Engineer: The target is an OmpR/PhoB-type domain-containing protein from Alicyclobacillus: MRSGKEILLSDMEFRLLDELFRKRNQIVPTSDLIYALWNTVPTACRANLANLIYRLRNHLGDRSLIVSVHGVGYMLRVSQDYLERIVNQMVTMVVA

The starting minibinder is: MSWQEVAAEILDKMGVPLPEELRGPDSTWSDLFRFLRENFDQKLARQILFTTRMRYEVLRDREQ

Predicted starting complex, target first:
């Protein structure tokens, strides 16, 4: 039974969130994200990244948390209080 | 709170206590990851490592 909002992240979504978290509130270039996630050149996986961002946004439950900066990259934009809530949900997921 | 204490707290919840040799200040994140890979599959080991680091950074930032 699904009760309330559980964050169920795939491995790739988790890795994307971690990359954005490390530079939270700063823009992470698309090339850096693609290299970190797929270890390949930027042009090879732009659609894959866009789809992964879409899924991560939906699973976080607030699409405004991940800011797209056209031609540059993506940023996890969070206040400290909101960040604490996200991390608490991740701990719950990991220890489940 | 040290990152070793954060790691110990999470691992206690998972039933796999952090060894005493990893609780001291000389242990590194690499030491933790090696232990995690010995006790969990690769995906979960990575997720525990990253979650521990995220929680540590959130707690550290709150103290500032």

Analyst: All structures and binding effects here come from computation rather than measurement.

Engineer: The first candidate swaps the binder's R to K at position 46 and R to S at 55, both in helix 3. What changes?

Analyst: R46 forms a salt bridge with target D11, while R55 packs on target V87 and hydrogen-bonds to N88. Predicted affinity decreases. K46 keeps the bridge, but S55 only grazes target L83, and the binder shifts. Serine is probably too short to replace arginine. The starting design remains the template, the best so far.

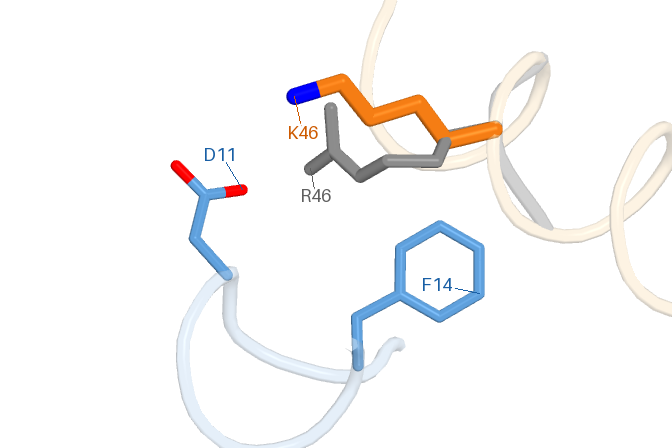
R to K at position 46 near target D11 and F14, with the old binder overlaid on the new pose; old side chains are gray, new ones orange and target residues blue. The close-ups each come from a single predicted structure, whose polar contacts are dashed; the text counts only contacts that most of the models share.

Engineer: What about R to K at 53 with R to V at 55?

Analyst: R53 pairs with target D18 and lies against R22; R55 touches target V87 and N88. Predicted affinity decreases sharply, and no reliable pose emerges. Lysine keeps the charge, so arginine's shape may matter at 53, or valine's inability to hydrogen-bond to N88 may be responsible.

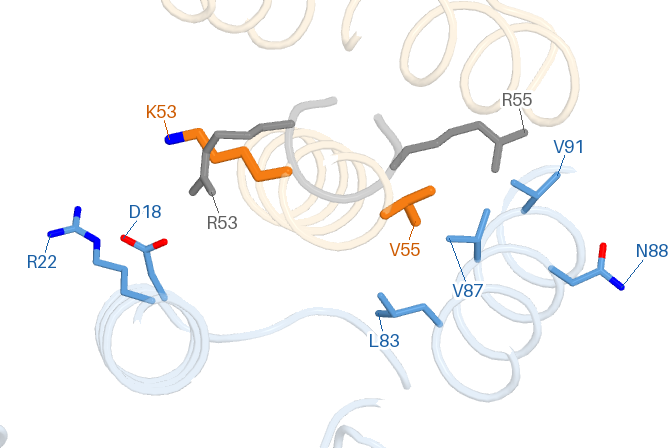
R to K at 53 and R to V at 55, with target D18, R22, V87 and N88.

Engineer: Suppose we swap L to M at 44, T to D at 51, R to E at 53 and V to L at 58.

Analyst: L44 brushes target V94, T51 packs on M90, V91 and V94, and R53 bridges to D18. V58 nestles among target F21, L83, E84 and V87. The set is predicted to be severely damaging, leaving the binder's placement uncertain. Plausibly, aspartate at 51 suits its nonpolar surroundings poorly and glutamate at 53 repels target D18.

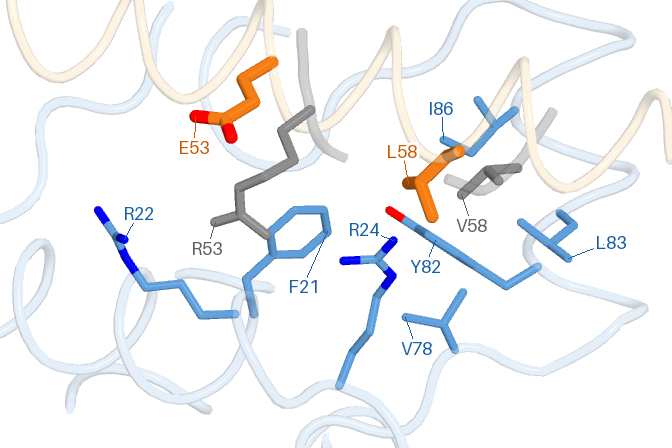
V to L at 58 and R to E at 53, with target F21, R22, R24 and L83.

Engineer: And Q to E at 47 with R to N at 53?

Analyst: Q47 rests on target F14, and R53 supplies the bridge to D18. Predicted affinity falls steeply, with no dependable pose. Removing a positive charge and adding a negative one probably disfavors a surface bearing target D11 and D18.

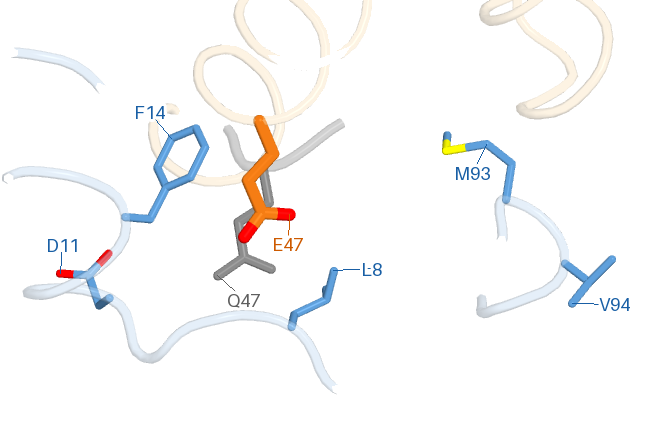
Q to E at 47, with target D11 and F14.

Engineer: Take F to N at 50, R to Y at 53, M to D at 54 and R to Y at 62.

Analyst: F50 covers target F14 and D18, while M54 sits among L17, D18, F21, V87 and M90. The arginines pair with target D18 and E84. This is predicted to be highly damaging, and the complex cannot be modelled confidently. Burying aspartate in methionine's place is likely costly, though the missing salt bridges could matter too.

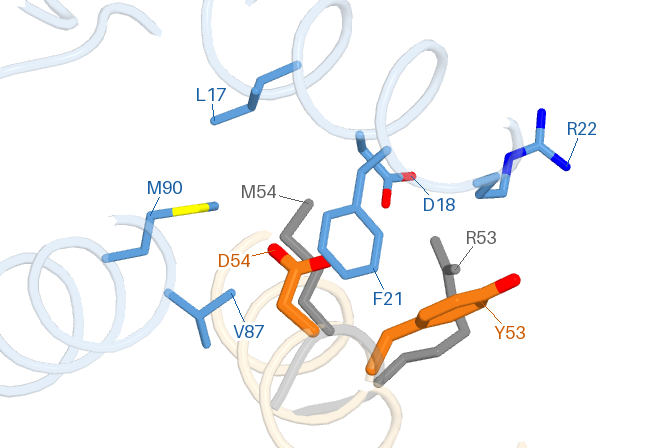
M to D at 54 and R to Y at 53, overlaid on the template's pose near target L17, D18, F21 and R22.

Engineer: How about I to M at 10, Q to M at 47, R to Y at 55 and V to N at 58?

Analyst: I10, in helix 1, touches target V91. Q47 meets target F14, R55 meets V87 and N88, and V58 lies by F21 and L83. Predicted affinity decreases, and the pose moves. Binder M10 now touches target V87 and M47 touches M90, while Y55 and N58 hydrogen-bond to Q80. Helix 1 loses target V95, so the new contacts apparently fail to repay the old ones.

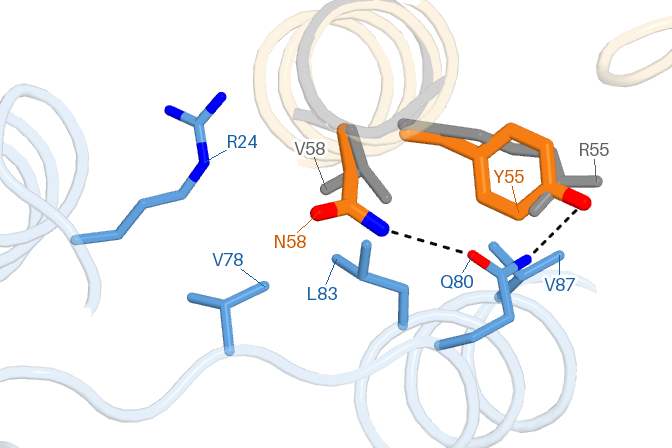
V to N at 58 and R to Y at 55 near target Q80, L83 and V87, with the old binder overlaid on the new pose.

Engineer: What happens with I to T at 48 and F to I at 50?

Analyst: I48 packs on target V94, and F50 on target F14 and D18. The pair is predicted to be strongly advantageous and becomes the template. I50 keeps the same partners, while T48 hardly reaches V94. Binder Q47 gains a hydrogen bond to target D11, and binder L44 gains some contact with V94. Smaller side chains may let helix 3 seat better, but neither swap can be credited alone.

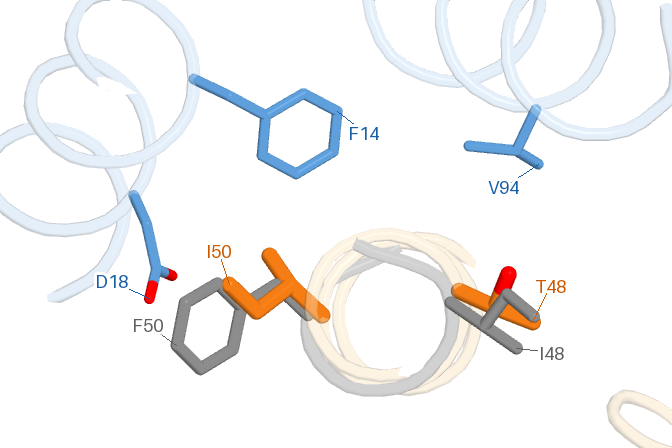
F to I at 50 and I to T at 48, with target F14, D18 and V94.

Engineer: Consider D to S at 26, D to E at 31, L to M at 36 and K to E at 43.

Analyst: Position 26 is in a loop, and 31 and 36 are in helix 2; none steadily touches the target. K43, in helix 3, lies against target D11. Predicted affinity increases, making this the template. E43 still touches D11 despite their like charges, and binder R46 now packs on target R15. The contacts don't readily explain the gain; effects within the binder may contribute.

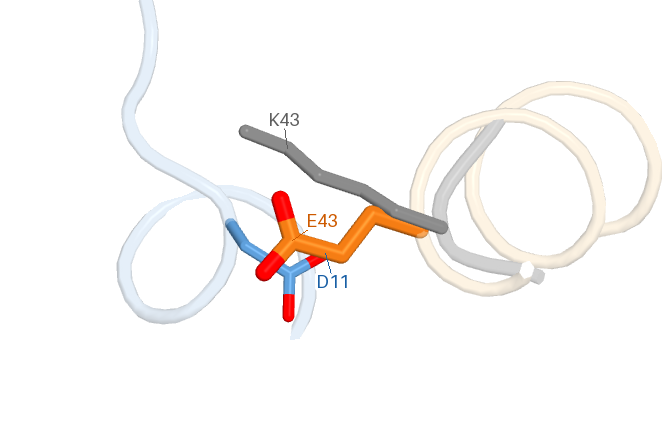
K to E at 43 beside target D11.

Engineer: Now K to R at 13, R to H at 46, Q to N at 47 and E to D at 57?

Analyst: K13 touches target V95, R46 and Q47 both bond to target D11, and E57 packs on target F21 and pairs with R24. Predicted affinity decreases greatly. R13 and D57 keep their partners. H46 hydrogen-bonds to target R15 and N47 still touches F14, but neither bonds to D11, a likely source of the decline.

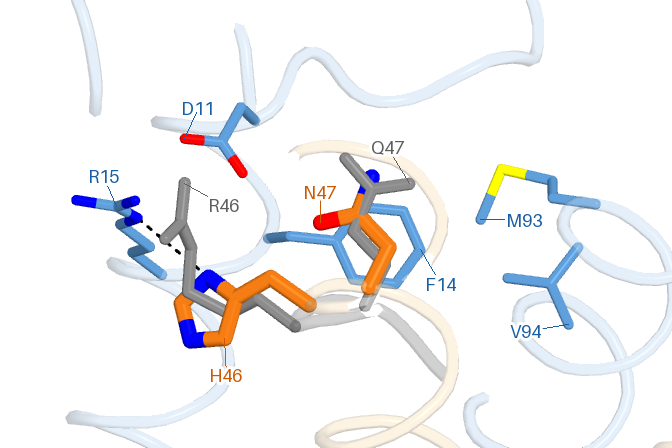
Q to N at 47 and R to H at 46, with target D11, F14 and R15.

Engineer: What of K to H at 13, Q to L at 47, E to D at 57 and D to E at 61?

Analyst: K13 contacts target V95, Q47 contacts D11 and F14, and both acids pair with target R24. Together these are predicted to be very damaging, with no trustworthy pose. Leucine's side chain cannot hydrogen-bond to D11, and changing the acids' lengths may misalign them with R24.

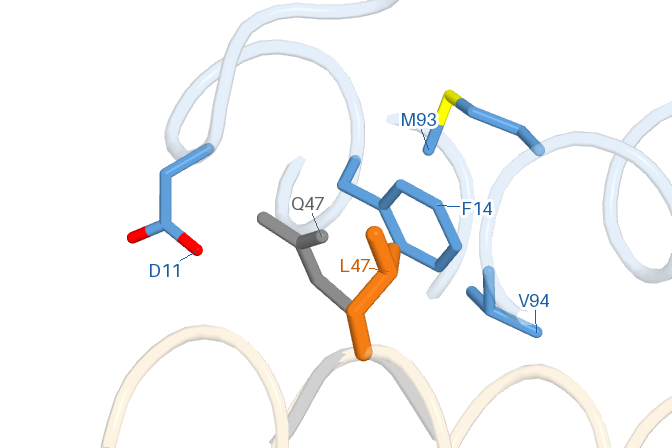
Q to L at 47, overlaid on the template's pose near target D11 and F14.

Engineer: Say we swap E back to K at 43, with E to S at 57.

Analyst: E43 adjoins target D11, and E57 meets target F21 and R24. Predicted affinity goes down. K43 touches D11 without forming a salt bridge. S57 keeps F21 but offers R24 only a hydrogen bond. That lost charge pairing may explain the result, although the reversal at 43 could contribute.

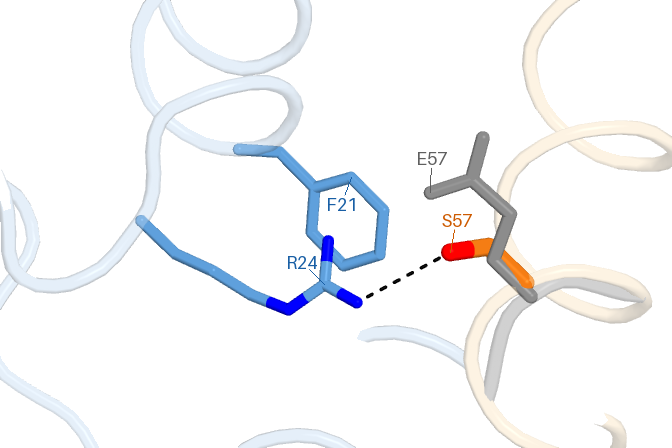
E to S at 57, with target F21 and R24.

Engineer: And E to Q at 43, R to F at 46, Q to F at 47 and E to A at 57?

Analyst: The first three surround target D11, and E57 bridges to target R24. A large decrease in affinity is predicted, and the binding geometry is unresolved. Phenylalanine and alanine cannot supply those polar bonds, which probably leaves both target charges less well partnered.

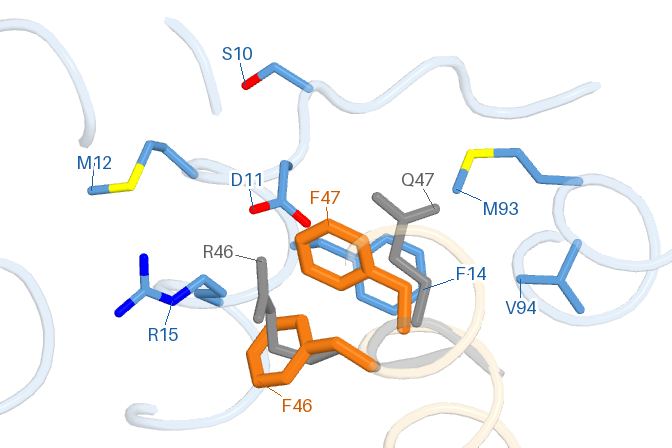
Q to F at 47 and R to F at 46, overlaid on the template's pose near target D11, F14 and R15.

Engineer: How do L to F at 44, Q to N at 47, M to Q at 54 and E to S at 57 fare?

Analyst: L44 has marginal contact with target V94, Q47 bonds to D11, M54 fills the patch around F21 and M90, and E57 pairs with R24. The candidate is predicted to be heavily damaging and lacks a credible pose. Glutamine approaches methionine's size, but its polar amide may suit that greasy patch poorly. The other swaps could share the blame.

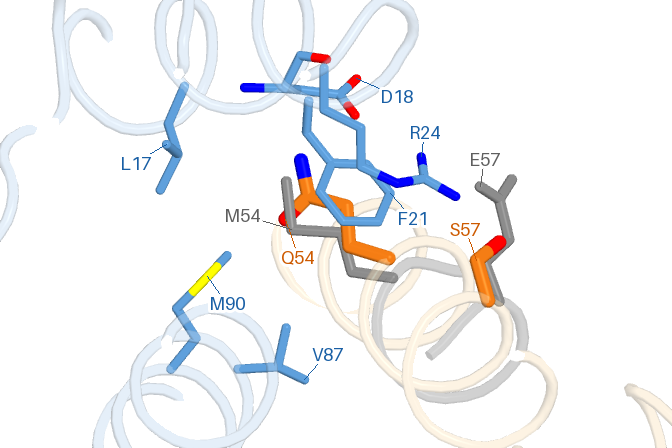
M to Q at 54 and E to S at 57, overlaid on the template's pose near target F21, R24 and M90.

Engineer: What about K to M at 13 and E to Y at 57?

Analyst: K13 leans on target V95, and E57 on target F21 and R24. Predicted affinity drops substantially, with no clear placement. Tyrosine removes a charge partner for R24 and may crowd the site. Serine also lacks that charge yet retains a pose, so bulk or the swap at 13 may add to the cost.

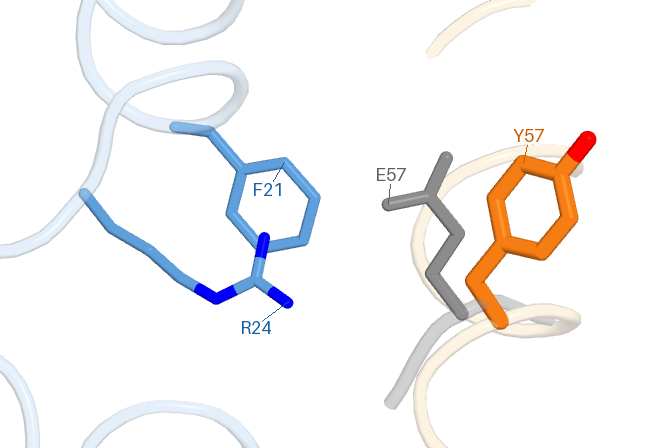
E to Y at 57 beside target F21 and R24.

Engineer: Take M to L at 14, R to N at 46, Q to R at 47 and D to R at 61.

Analyst: Binder M14 touches target V95, R46 and Q47 engage target D11, and D61 pairs with target R24. These swaps are predicted to be severely damaging, and the pose is uncertain. Arginine at 61 would face another positive charge, while asparagine at 46 cannot form a salt bridge with D11.

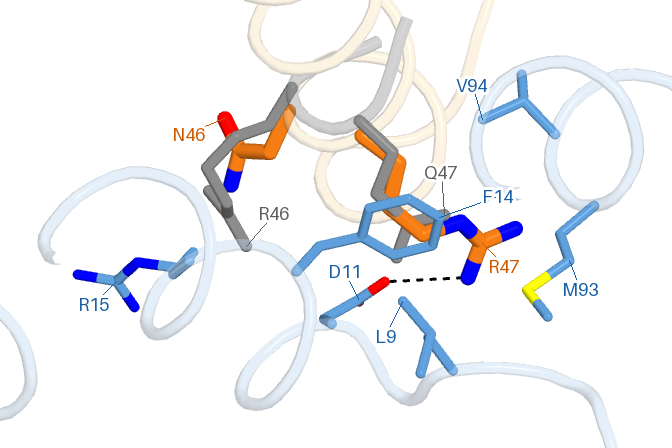
Q to R at 47 and R to N at 46, with target D11, F14 and R15.

Engineer: Suppose it's I to N at 10, K to Y at 13, M to S at 54 and V to N at 58.

Analyst: I10 and K13 cover target V91 and V95, while M54 and V58 flank target F21. Predicted affinity decreases drastically, without a convincing pose. Polar replacements at 10, 54 and 58 probably strip away hydrophobic packing on both contacting helices.

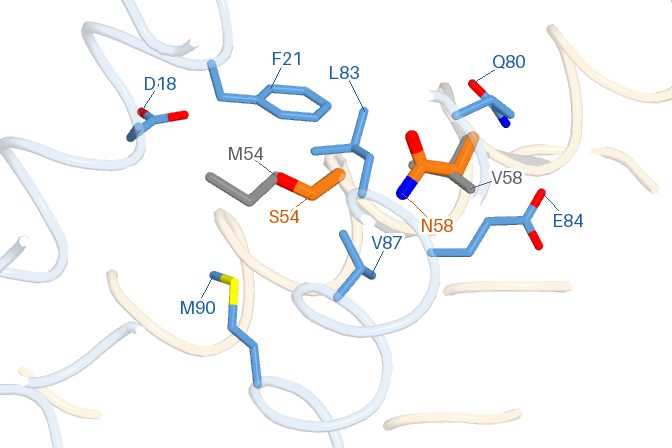
V to N at 58 and M to S at 54, overlaid on the template's pose near target F21, L83 and M90.

Engineer: And I to V at 50 with R to Q at 53?

Analyst: I50 packs on target F14 and D18, and R53 bridges to D18. This pair is predicted to be damaging. V50 retains its partners, while Q53 hydrogen-bonds to target R22 instead of pairing with D18. The missing bridge is a plausible cause, though valine also offers less packing surface.

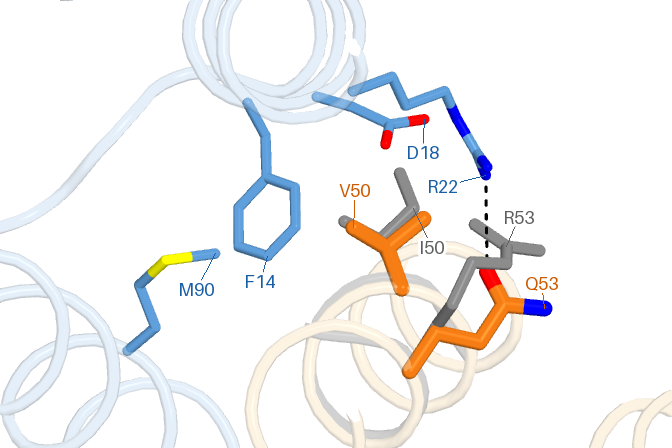
I to V at 50 and R to Q at 53, with target F14, D18 and R22.

Engineer: What follows from I to L at 10 and R to L at 62?

Analyst: I10 rests on target V91, and R62 forms a salt bridge with target E84. Predicted affinity decreases. L10 touches target V94 instead, and L62 packs on target Q80 and E84 with no charge to offer. Binder R55 also loses its hydrogen bond to target N88, suggesting a subtly disturbed fit.

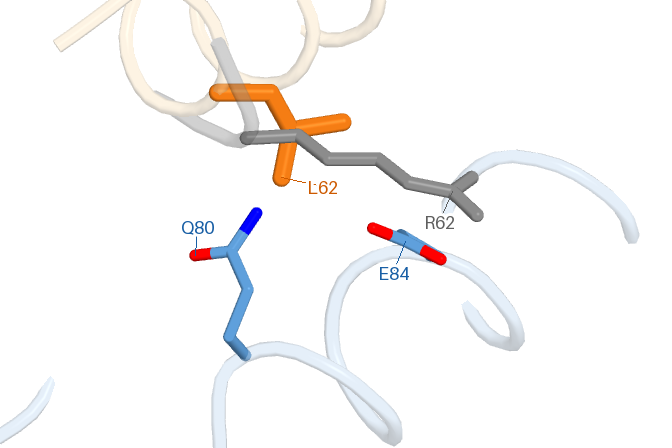
R to L at 62, with target Q80 and E84.

Engineer: Which design comes out best overall?

Analyst: The one carrying S26, E31, M36, E43, T48 and I50. Its modelled interface is confident, and its predicted affinity is far above the starting design's: MSWQEVAAEILDKMGVPLPEELRGPSSTWSELFRFMRENFDQELARQTLITTRMRYEVLRDREQ

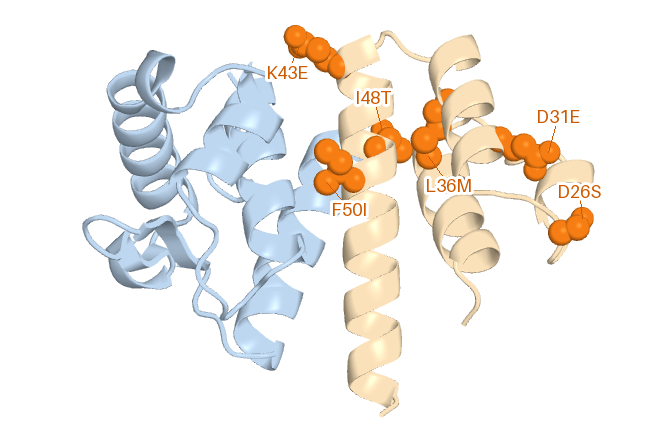
The whole final complex, with the target pale blue, the binder pale orange and side chains that differ from the start as orange spheres.

Engineer: So what does this target want from a binder?

Analyst: The predictions favor a helix with a hydrophobic center and matched polar edges, though grouped swaps leave individual contributions uncertain. Binder M54 and V58 supply nonpolar packing around target F21, L83 and M90. Threonine at 51 and, from helix 1, I10, K13 and M14 cover the target's stretch from M90 to V95. Isoleucine at 50, against target F14, is favored together with threonine at 48.

At the edges, the predictions favor binder R46 and Q47 for target D11, R53 for D18, R55 for N88, R62 for E84, and the acids E57 and D61 for R24. They disfavor polar replacements at 54 and 58, an acid at 51, and shortening, neutralizing or reversing the side chains that partner the target's charges.